# Editing a nanobody against uroporphyrinogen-III C-methyltransferase

The target is a bacterial uroporphyrinogen-III C-methyltransferase: MSKPVQLMRVYDAQPPFSSPTFLVDRLWPRGIAKSRLPGVVWLKDVAPGHELRRWFHANPVQWETFVGMYRAELSQHTEWRPLVALLRQPQPITLLYGSRDTERNHAMVLRDFLMEQVALSECE

The starting nanobody, numbered sequentially rather than by an antibody scheme, is: QVQLQESGGGLVQAGGSLRLSCAASGSDFSSSWMGWYRQAPGKQREFVAISTPVVTGYAGSVKGRFTISRDNAKNTVYLQMNSLEPEDTAVYYCNVIRGSRSYWGQGTQVTVSA

The predicted pose of the binder on its target:
Amino acid sequence: MSKPVQLMRVYDAQPPFSSPTFLVDRLWPRGIAKSRLPGVVWLKDVAPGHELRRWFHANPVQWETFVGMYRAELSQHTEWRPLVALLRQPQPITLLYGSRDTERNHAMVLRDFLMEQVALSECE
Amino acid sequence: QVQLQESGGGLVQAGGSLRLSCAASGSDFSSSWMGWYRQAPGKQREFVAISTPVVTGYAGSVKGRFTISRDNAKNTVYLQMNSLEPEDTAVYYCNVIRGSRSYWGQGTQVTVSA
Repeated sequence: MSKPVQLMRVYDAQPPFSSPTFLVDRLWPRGIAKSRLPGVVWLKDVAPGHELRRWFHANPVQWETFVGMYRAELSQHTEWRPLVALLRQPQPITLLYGSRDTERNHAMVLRDFLMEQVALSECE
Repeated sequence: QVQLQESGGGLVQAGGSLRLSCAASGSDFSSSWMGWYRQAPGKQREFVAISTPVVTGYAGSVKGRFTISRDNAKNTVYLQMNSLEPEDTAVYYCNVIRGSRSYWGQGTQVTVSA
């Protein structure tokens, strides 16, 4: 399966966007006016919950624990299911995130979780 | 089961306006994502606009000219298309997402003449 999910830091995003583009942070990114993200859909409810977000900010070296906790949150909720429906179509989607860490951020966890759900739905 | 009926397409001169409608049969569209896509001859289907229950999103090529809206009481999603250009010529498809399932309409032709 190709990688139909593209990840990009919100601070690097340059409109216009040709594919469905979603901001997946719980809080709106500092220093970004909404007019700088035309056509972007803010999906705060797929981001880590308020307590988990604060916990990870205080515990940034505990990546594996964060991954497990965030995946547990996602498994308990359904707000991500429409993204699975979009990913079963041939167009890509883009997830924007605010974190400076491009290698260990919640958008990577979300992408991997969504792609697993797409694979599972193909078996059903 | 969800069935979608699109209407409102047609021929219009550049600079003109059209309003597409997509009526969905069944119950409870309040939680559905609704959207519009288009396909020009010889090209892949491309994203135009999407409405979640709370927010809307647009492709950059239509932002500021097109407006998606919904009327949950009528189970209907609309696409108001203003300032049409010949490049907007395409078959426009309605899309409804419920849970992880996606439903598509039959398409309605929009033709914009110079």

All structures and binding outcomes described here are computational predictions, and none has been measured.

## Ala59Gly

The edit Ala59Gly, in the binder's CDR2, leaves predicted affinity about the same. Ala59 only grazes the target's Phe17, and glycine does likewise, so the alanine methyl group appears to contribute little. The starting nanobody remains the parent, meaning the best design so far, from which each mutant is made and against which it is judged.

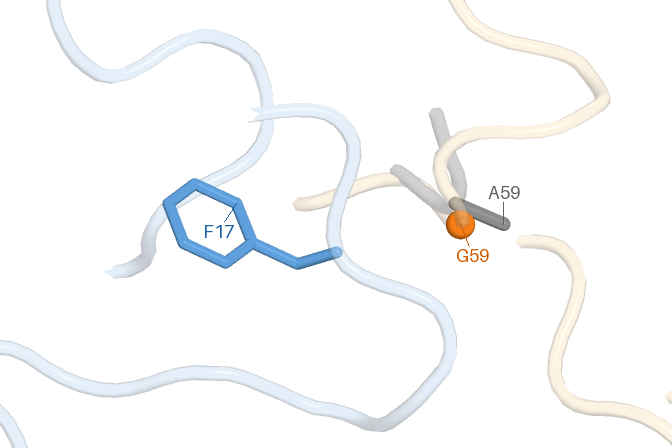
Ala59Gly beside the target's Phe17, with the old side chain in gray, the new one in orange and target residues in blue. Here and below, any dashes link polar atoms that lie close in one sampled model; a bond that most other predictions lack is treated as absent in the text.

## Asn95Tyr

At the base of CDR3, Asn95Tyr is predicted to weaken binding. The parent's asparagine makes marginal contact with the target's Gln89. The mutant has no reliably modelled complex, so its contacts are unknown, but a large aromatic ring may be hard to fit where a small amide sat. Asn95 stays.

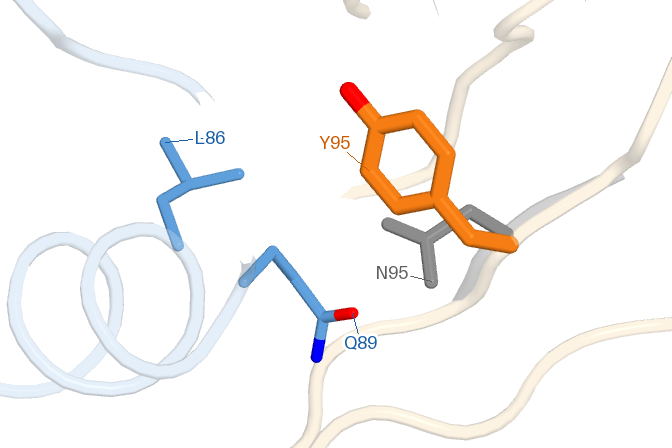
Asn95Tyr with the target's Leu86 and Gln89.

## Trp33Phe

With Trp33Phe in CDR1, the modelled interaction gets much weaker. Trp33 nestles against a hydrophobic patch formed by the target's Phe22, Leu43, Pro82, Leu83 and Leu86, whereas the mutant cannot be placed with confidence. Phenylalanine is also aromatic, but its single ring probably covers too little of a surface that the indole spans. The parent keeps its tryptophan.

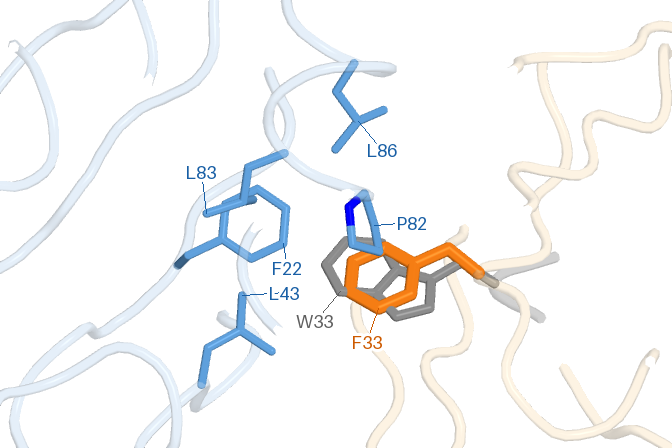
Trp33Phe among the target's Phe22, Leu43, Pro82, Leu83 and Leu86.

## Ile97Pro

The CDR3 mutant Ile97Pro ranks far lower than the parent. Ile97 lies against Pro82, Ala85 and Leu86 on a target helix, and with proline no dependable binding arrangement emerges. Proline has less reach, restricts the backbone and lacks an amide hydrogen, so it could both reduce the packing and distort the loop. The edit is dropped.

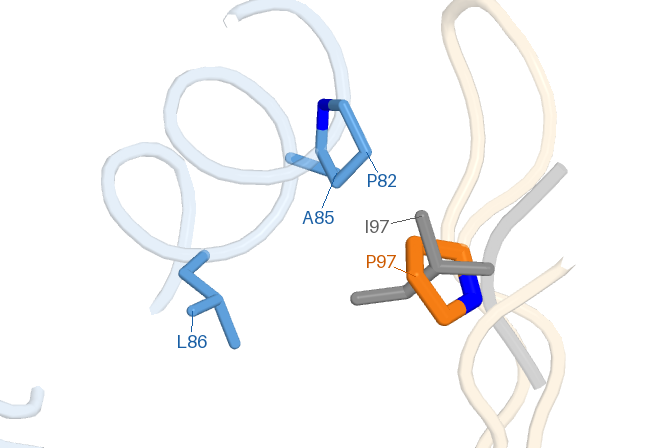
Ile97Pro laid onto the parent's pose, with the target's Pro82, Ala85 and Leu86.

## Gly99Asp

Predicted affinity decreases with Gly99Asp in CDR3. Glycine brushes the target's Arg81, Pro82 and Ala85, but aspartate finds no lasting partner, despite the nearby arginine. In the binder's framework, Tyr37 loses its hydrogen bond and packing with the target's Gln91, while Phe47 gains a backbone hydrogen bond to that residue. These distant changes suggest an unfavorable shift in how the nanobody sits, and Gly99 is retained.

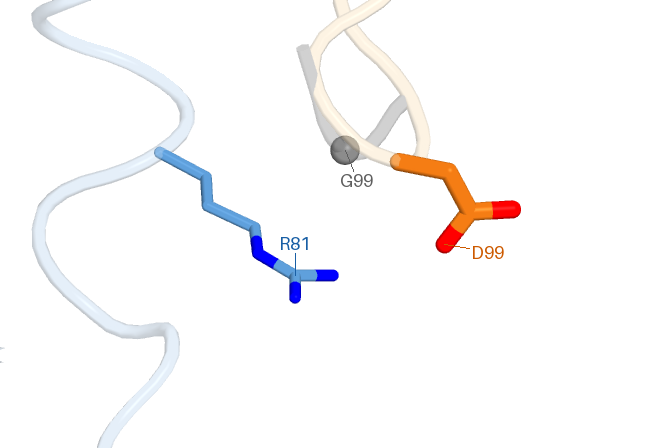
Gly99Asp near the target's Arg81.

## Asn95Asp

Asn95Asp, which turns a CDR3 amide into a carboxylate, is predicted to weaken binding greatly. The parent has a light contact here with the target's Gln89; the mutant gives no trustworthy structure to compare. Since the side chains are nearly the same size, the likely cost is a partly buried charge or a lost hydrogen bond donor. Asparagine is preferred to both tyrosine and aspartate, and it remains.

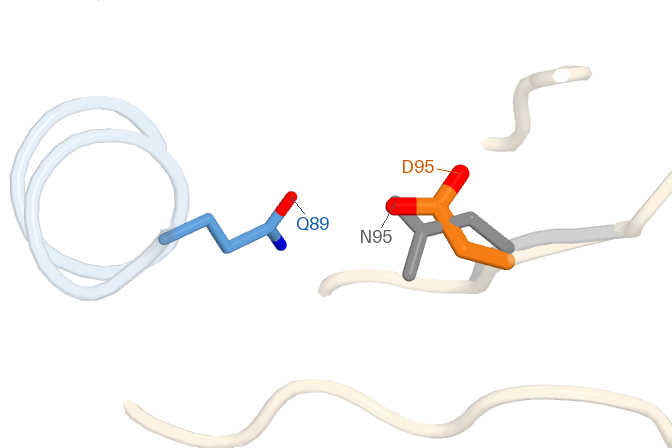
Asn95Asp laid onto the parent's pose, with the target's Gln89.

## Gly99Phe

The mutant Gly99Phe ranks about level with the parent. The new CDR3 ring only skims the target's Arg81 and Pro82, and the binder's Tyr37 stops resting against the target's Gln91. Added hydrophobic surface seems to bring little when it finds nothing to settle against. The result also suggests that size alone does not explain the cost of aspartate here. The parent is unchanged.

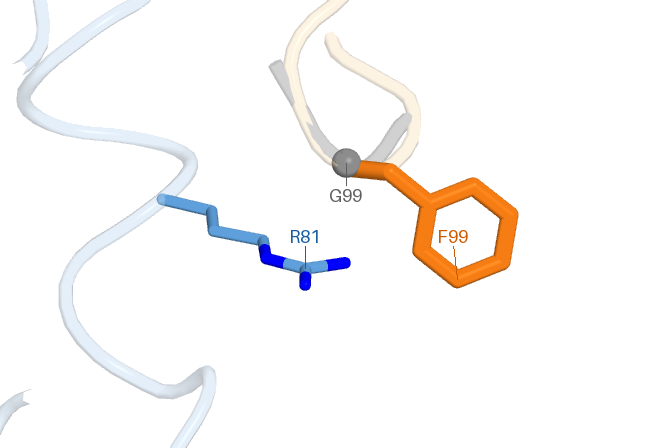
Gly99Phe near the target's Arg81.

## Val55Phe

In CDR2, Val55Phe makes the nanobody much less likely to bind, by the model. Val55 sits against the target's Val41, but the phenylalanine mutant has no well-defined position on the target. A plausible reading is that this site has room for a compact side chain and not for a ring. The edit is not kept.

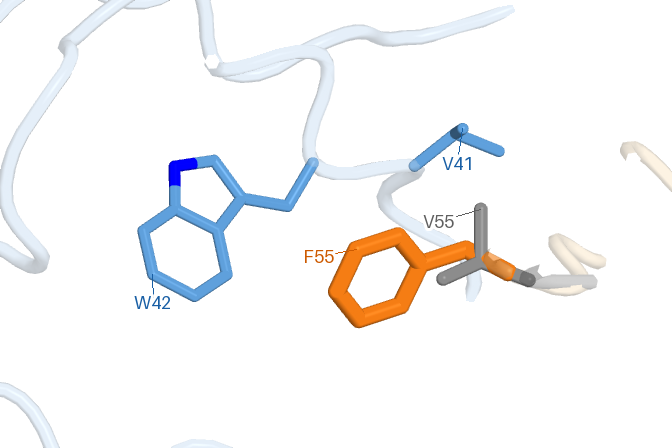
Val55Phe with the target's Val41 and Trp42.

## Tyr58Gly

Tyr58Gly, also in CDR2, is predicted to strengthen binding. Tyr58 holds the target's Gly39 through a hydrogen bond between backbones, while the new glycine has no persistent contact. Elsewhere, the binder's Tyr37 gains a hydrogen bond to the target's Gln89, and its Thr52 settles against the target's Val41. The binder's Gly60 loses its backbone bond to the target's Phe17, and its Lys63 leaves the target's Pro38.

The benefit therefore seems indirect: removing the ring and freeing the backbone may let the nanobody seat itself differently. This mutant becomes the parent.

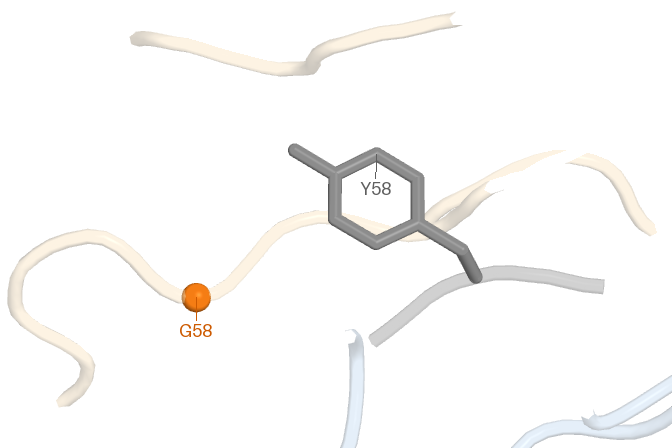
Tyr58Gly, with the old binder laid onto the new pose and no target residue close enough to be drawn.

## Val54Leu

The modelled interaction is essentially unchanged by Val54Leu. Neither valine nor leucine keeps a contact with the target from this CDR2 position, so the extra carbon apparently has nothing to act on. Val54 stays in the parent.

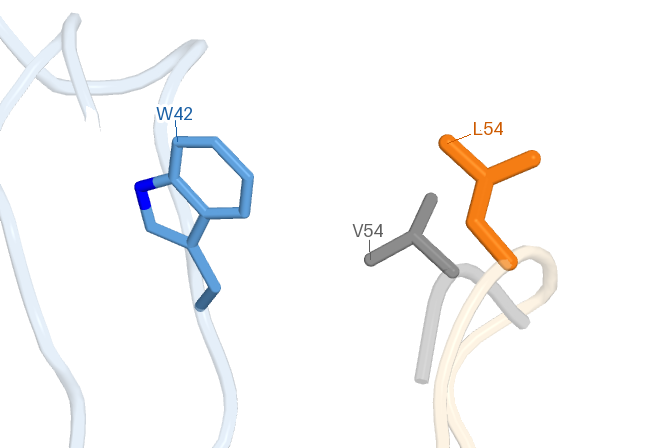
Val54Leu with the target's Trp42.

## Ile97Leu

With Ile97Leu, predicted affinity holds about steady. Leucine meets the same target residues as isoleucine, namely Pro82, Ala85 and Leu86. This helix face seems to accept either branching pattern in an aliphatic side chain of this volume. The edit offers no clear gain and is not carried forward.

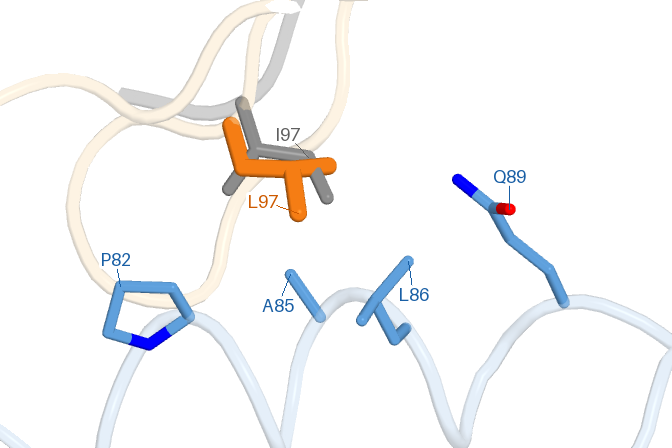
Ile97Leu with the target's Pro82, Ala85, Leu86 and Gln89.

## Ile97Trp

At the same CDR3 position, Ile97Trp sharply decreases predicted affinity. Isoleucine's fit against the target's Pro82, Ala85 and Leu86 gives way to a complex too uncertain to interpret. Since leucine is tolerated, the likely problem is the bulk of the indole, which may hold the loop away from the helix. Ile97 is kept.

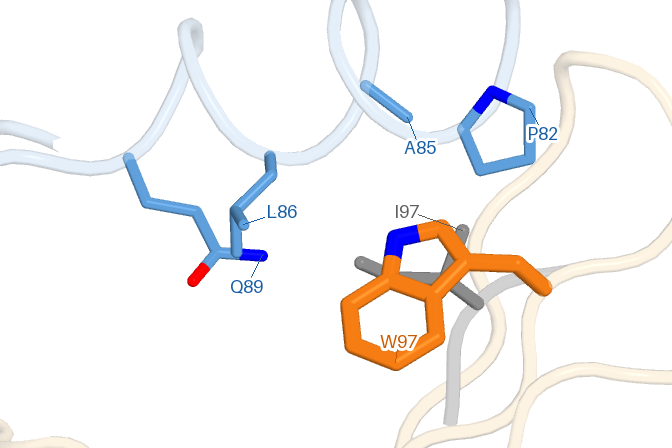
Ile97Trp with the target's Pro82, Ala85, Leu86 and Gln89.

## Ser100Glu

With Ser100Glu in CDR3, the modelled interaction gets stronger. In the current parent, serine has only glancing contact with the target's Arg81, Ala85 and Arg88. Glutamate forms salt bridges with both arginines and lies against Arg81 and Val84. It also makes a backbone hydrogen bond to Arg88 and a hydrogen bond to the target's Ser121.

A long acidic side chain plausibly suits this basic stretch of helix, since its methylene groups can pack while its carboxylate reaches the positive charges. Glu100 joins Gly58 in the new parent.

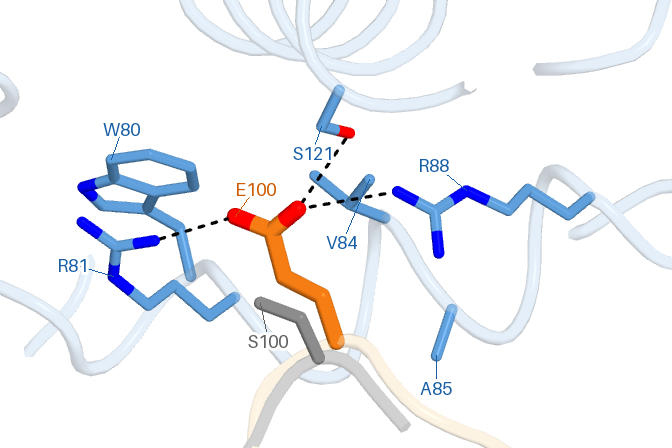
Ser100Glu with the target's Trp80, Arg81, Val84, Ala85, Arg88 and Ser121.

## Ile97Phe

The mutant Ile97Phe ranks far lower than the parent. Phenylalanine still meets the target's Ala85 and Leu86 but loses Pro82. The binder's Trp33 also parts from Leu86, and its Tyr37 and Asn95 lose the hydrogen bonds they make to the target's Gln89 in this parent. New packing of the binder's Tyr37 and Phe47, against the target's Gln89 and Gln91 respectively, evidently does not compensate. The ring seems to push neighboring contacts apart, consistent with the result for tryptophan, and the edit is discarded.

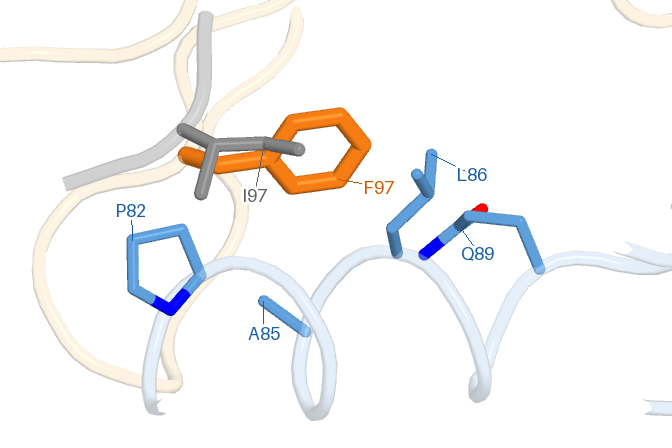
Ile97Phe with the target's Pro82, Ala85, Leu86 and Gln89.

## Val55Asp

The CDR2 edit Val55Asp increases predicted affinity. In this parent, valine merely grazes the target's Trp42. Aspartate forms a salt bridge with the target's Lys34, rests against Val41 and accepts a hydrogen bond from the backbone of Trp42.

Unlike phenylalanine, aspartate is close to valine in size, and it probably gains by engaging polar partners that a hydrocarbon cannot use. The parent now carries Asp55, Gly58 and Glu100.

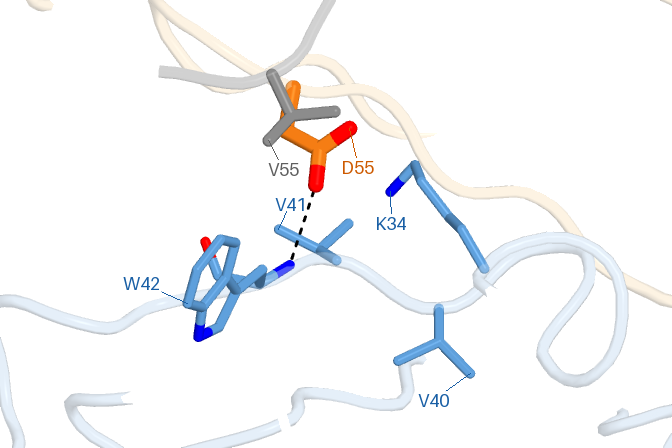
Val55Asp with the target's Lys34, Val40, Val41 and Trp42.

## Gly57Asn

Gly57Asn is predicted to weaken binding. This CDR2 glycine lightly touches the target's Gly39 and Val41, whereas asparagine makes no stable contact. The binder's Thr52 picks up packing against Val41, but its Asp55 loses the salt bridge to the target's Lys34. Adding a side chain may reshape the loop enough to pull those charges apart. Gly57 is retained.

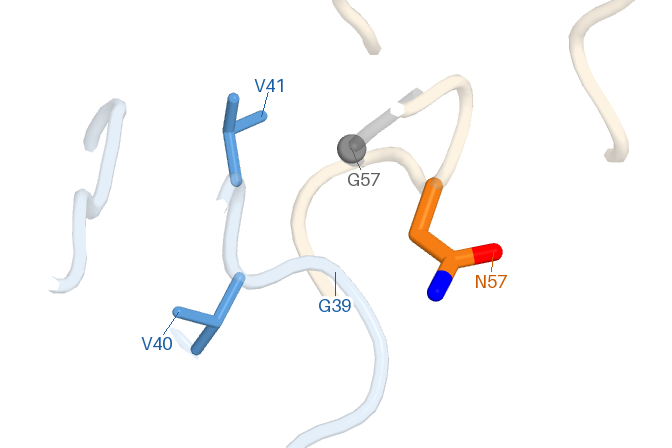
Gly57Asn with the target's Gly39, Val40 and Val41.

## Glu100Asp

Shortening the CDR3 acid through Glu100Asp leaves the nanobody about as likely to bind, by the model. Aspartate preserves the packing against the target's Arg81 and Val84, along with the salt bridge and backbone hydrogen bond to Arg88. The salt bridge to Arg81 is lost, which suggests that it is dispensable. The parent keeps Glu100.

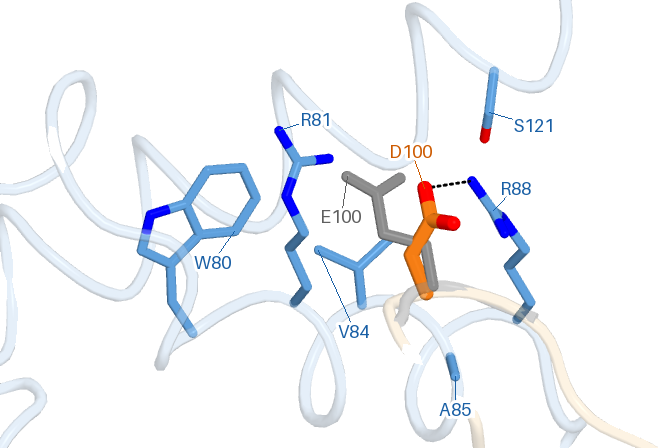
Glu100Asp with the target's Trp80, Arg81, Val84, Ala85, Arg88 and Ser121.

## Gly57Asp

With Gly57Asp, the modelled interaction gets weaker. Aspartate gives up glycine's faint contacts with the target's Gly39 and Val41. As with asparagine, the binder's Thr52 meets Val41 while its Asp55 loses the bridge to the target's Lys34. Backbone hydrogen bonds that the parent has by now regained also break, between binder Gly58 and target Gly39 and between binder Gly60 and target Phe17. Both replacements point to a loop shape that depends on Gly57, which stays.

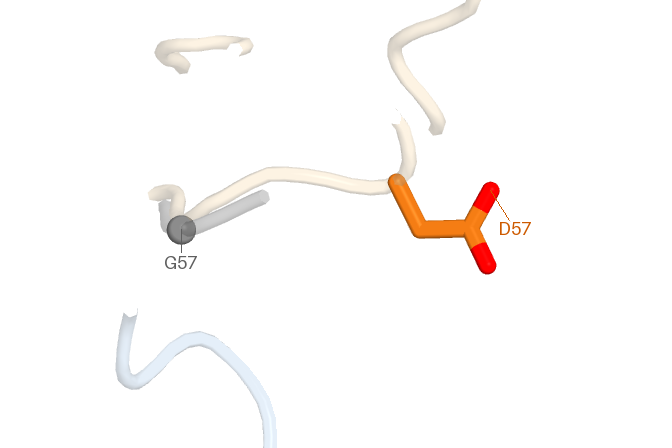
Gly57Asp, with the old binder laid onto the new pose and no target residue near enough to be drawn.

## Glu100Ser

Glu100Ser restores the original CDR3 residue and ranks about the same as the parent. The salt bridges disappear, yet serine lies against the target's Val84, keeps the backbone hydrogen bond to Arg88 and forms a hydrogen bond to the backbone of Arg81.

Serine is thus better engaged than it was just before Ser100Glu, perhaps because Asp55 now helps to position the nanobody. The contacts do not fully explain why the reversal costs so little, but an edit's value can evidently depend on the rest of the sequence. Glu100 remains.

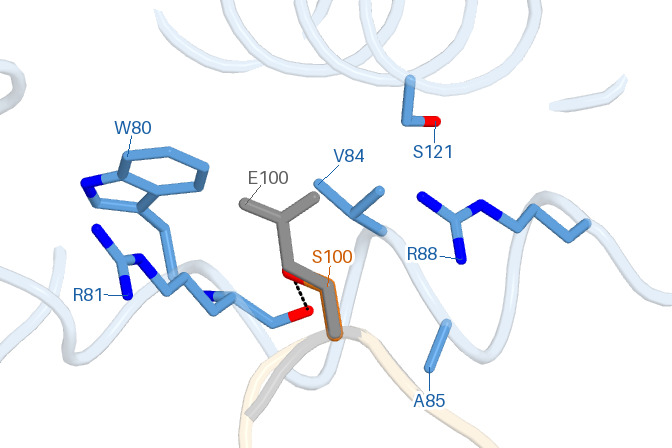
Glu100Ser with the target's Trp80, Arg81, Val84, Ala85, Arg88 and Ser121.

## Val55Asp, Tyr58Gly and Ser100Glu together

The best design overall combines Val55Asp, Tyr58Gly and Ser100Glu. It ranks far higher than the starting nanobody, and its interface is predicted with confidence.

Its sequence is: QVQLQESGGGLVQAGGSLRLSCAASGSDFSSSWMGWYRQAPGKQREFVAISTPVDTGGAGSVKGRFTISRDNAKNTVYLQMNSLEPEDTAVYYCNVIRGERSYWGQGTQVTVSA

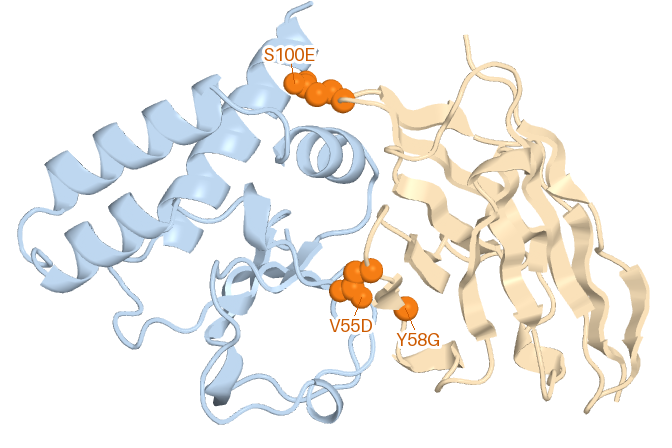
The whole final complex, with the target in pale blue, the binder in pale orange and the side chains that differ from the start as orange spheres.

## What the target wants from a binder

The predictions favor a closely fitted hydrophobic center. The binder's Trp33 covers the target's Phe22, Leu43, Pro82, Leu83 and Leu86, and phenylalanine is a poor substitute. Beside it, binder position 97 suits a medium aliphatic side chain, isoleucine or leucine. The binder's Ile50 and Phe47 add packing against the target's Leu86 and its Ser19 and Pro20, respectively, although neither was varied.

Around this center, the modelled interface is largely polar. The target's Gln89 makes hydrogen bonds with the binder's Tyr37, Asn95 and Ser102 and lies against its Trp104. In CDR2, the predictions favor a short acid at position 55, facing the target's Lys34 and the Trp42 backbone, with glycines at 57 and 58 that probably allow the loop to fit. In CDR3, glutamate at position 100 pairs with the target's Arg81 and Arg88, though aspartate and serine do about as well once Asp55 is present.

The predictions argue against aromatic rings at binder positions 55, 95 and 97, proline at 97, aspartate at 95 or 99, and asparagine or aspartate at 57. An added charge is favored only where it reaches a partner without disturbing the contacts around it.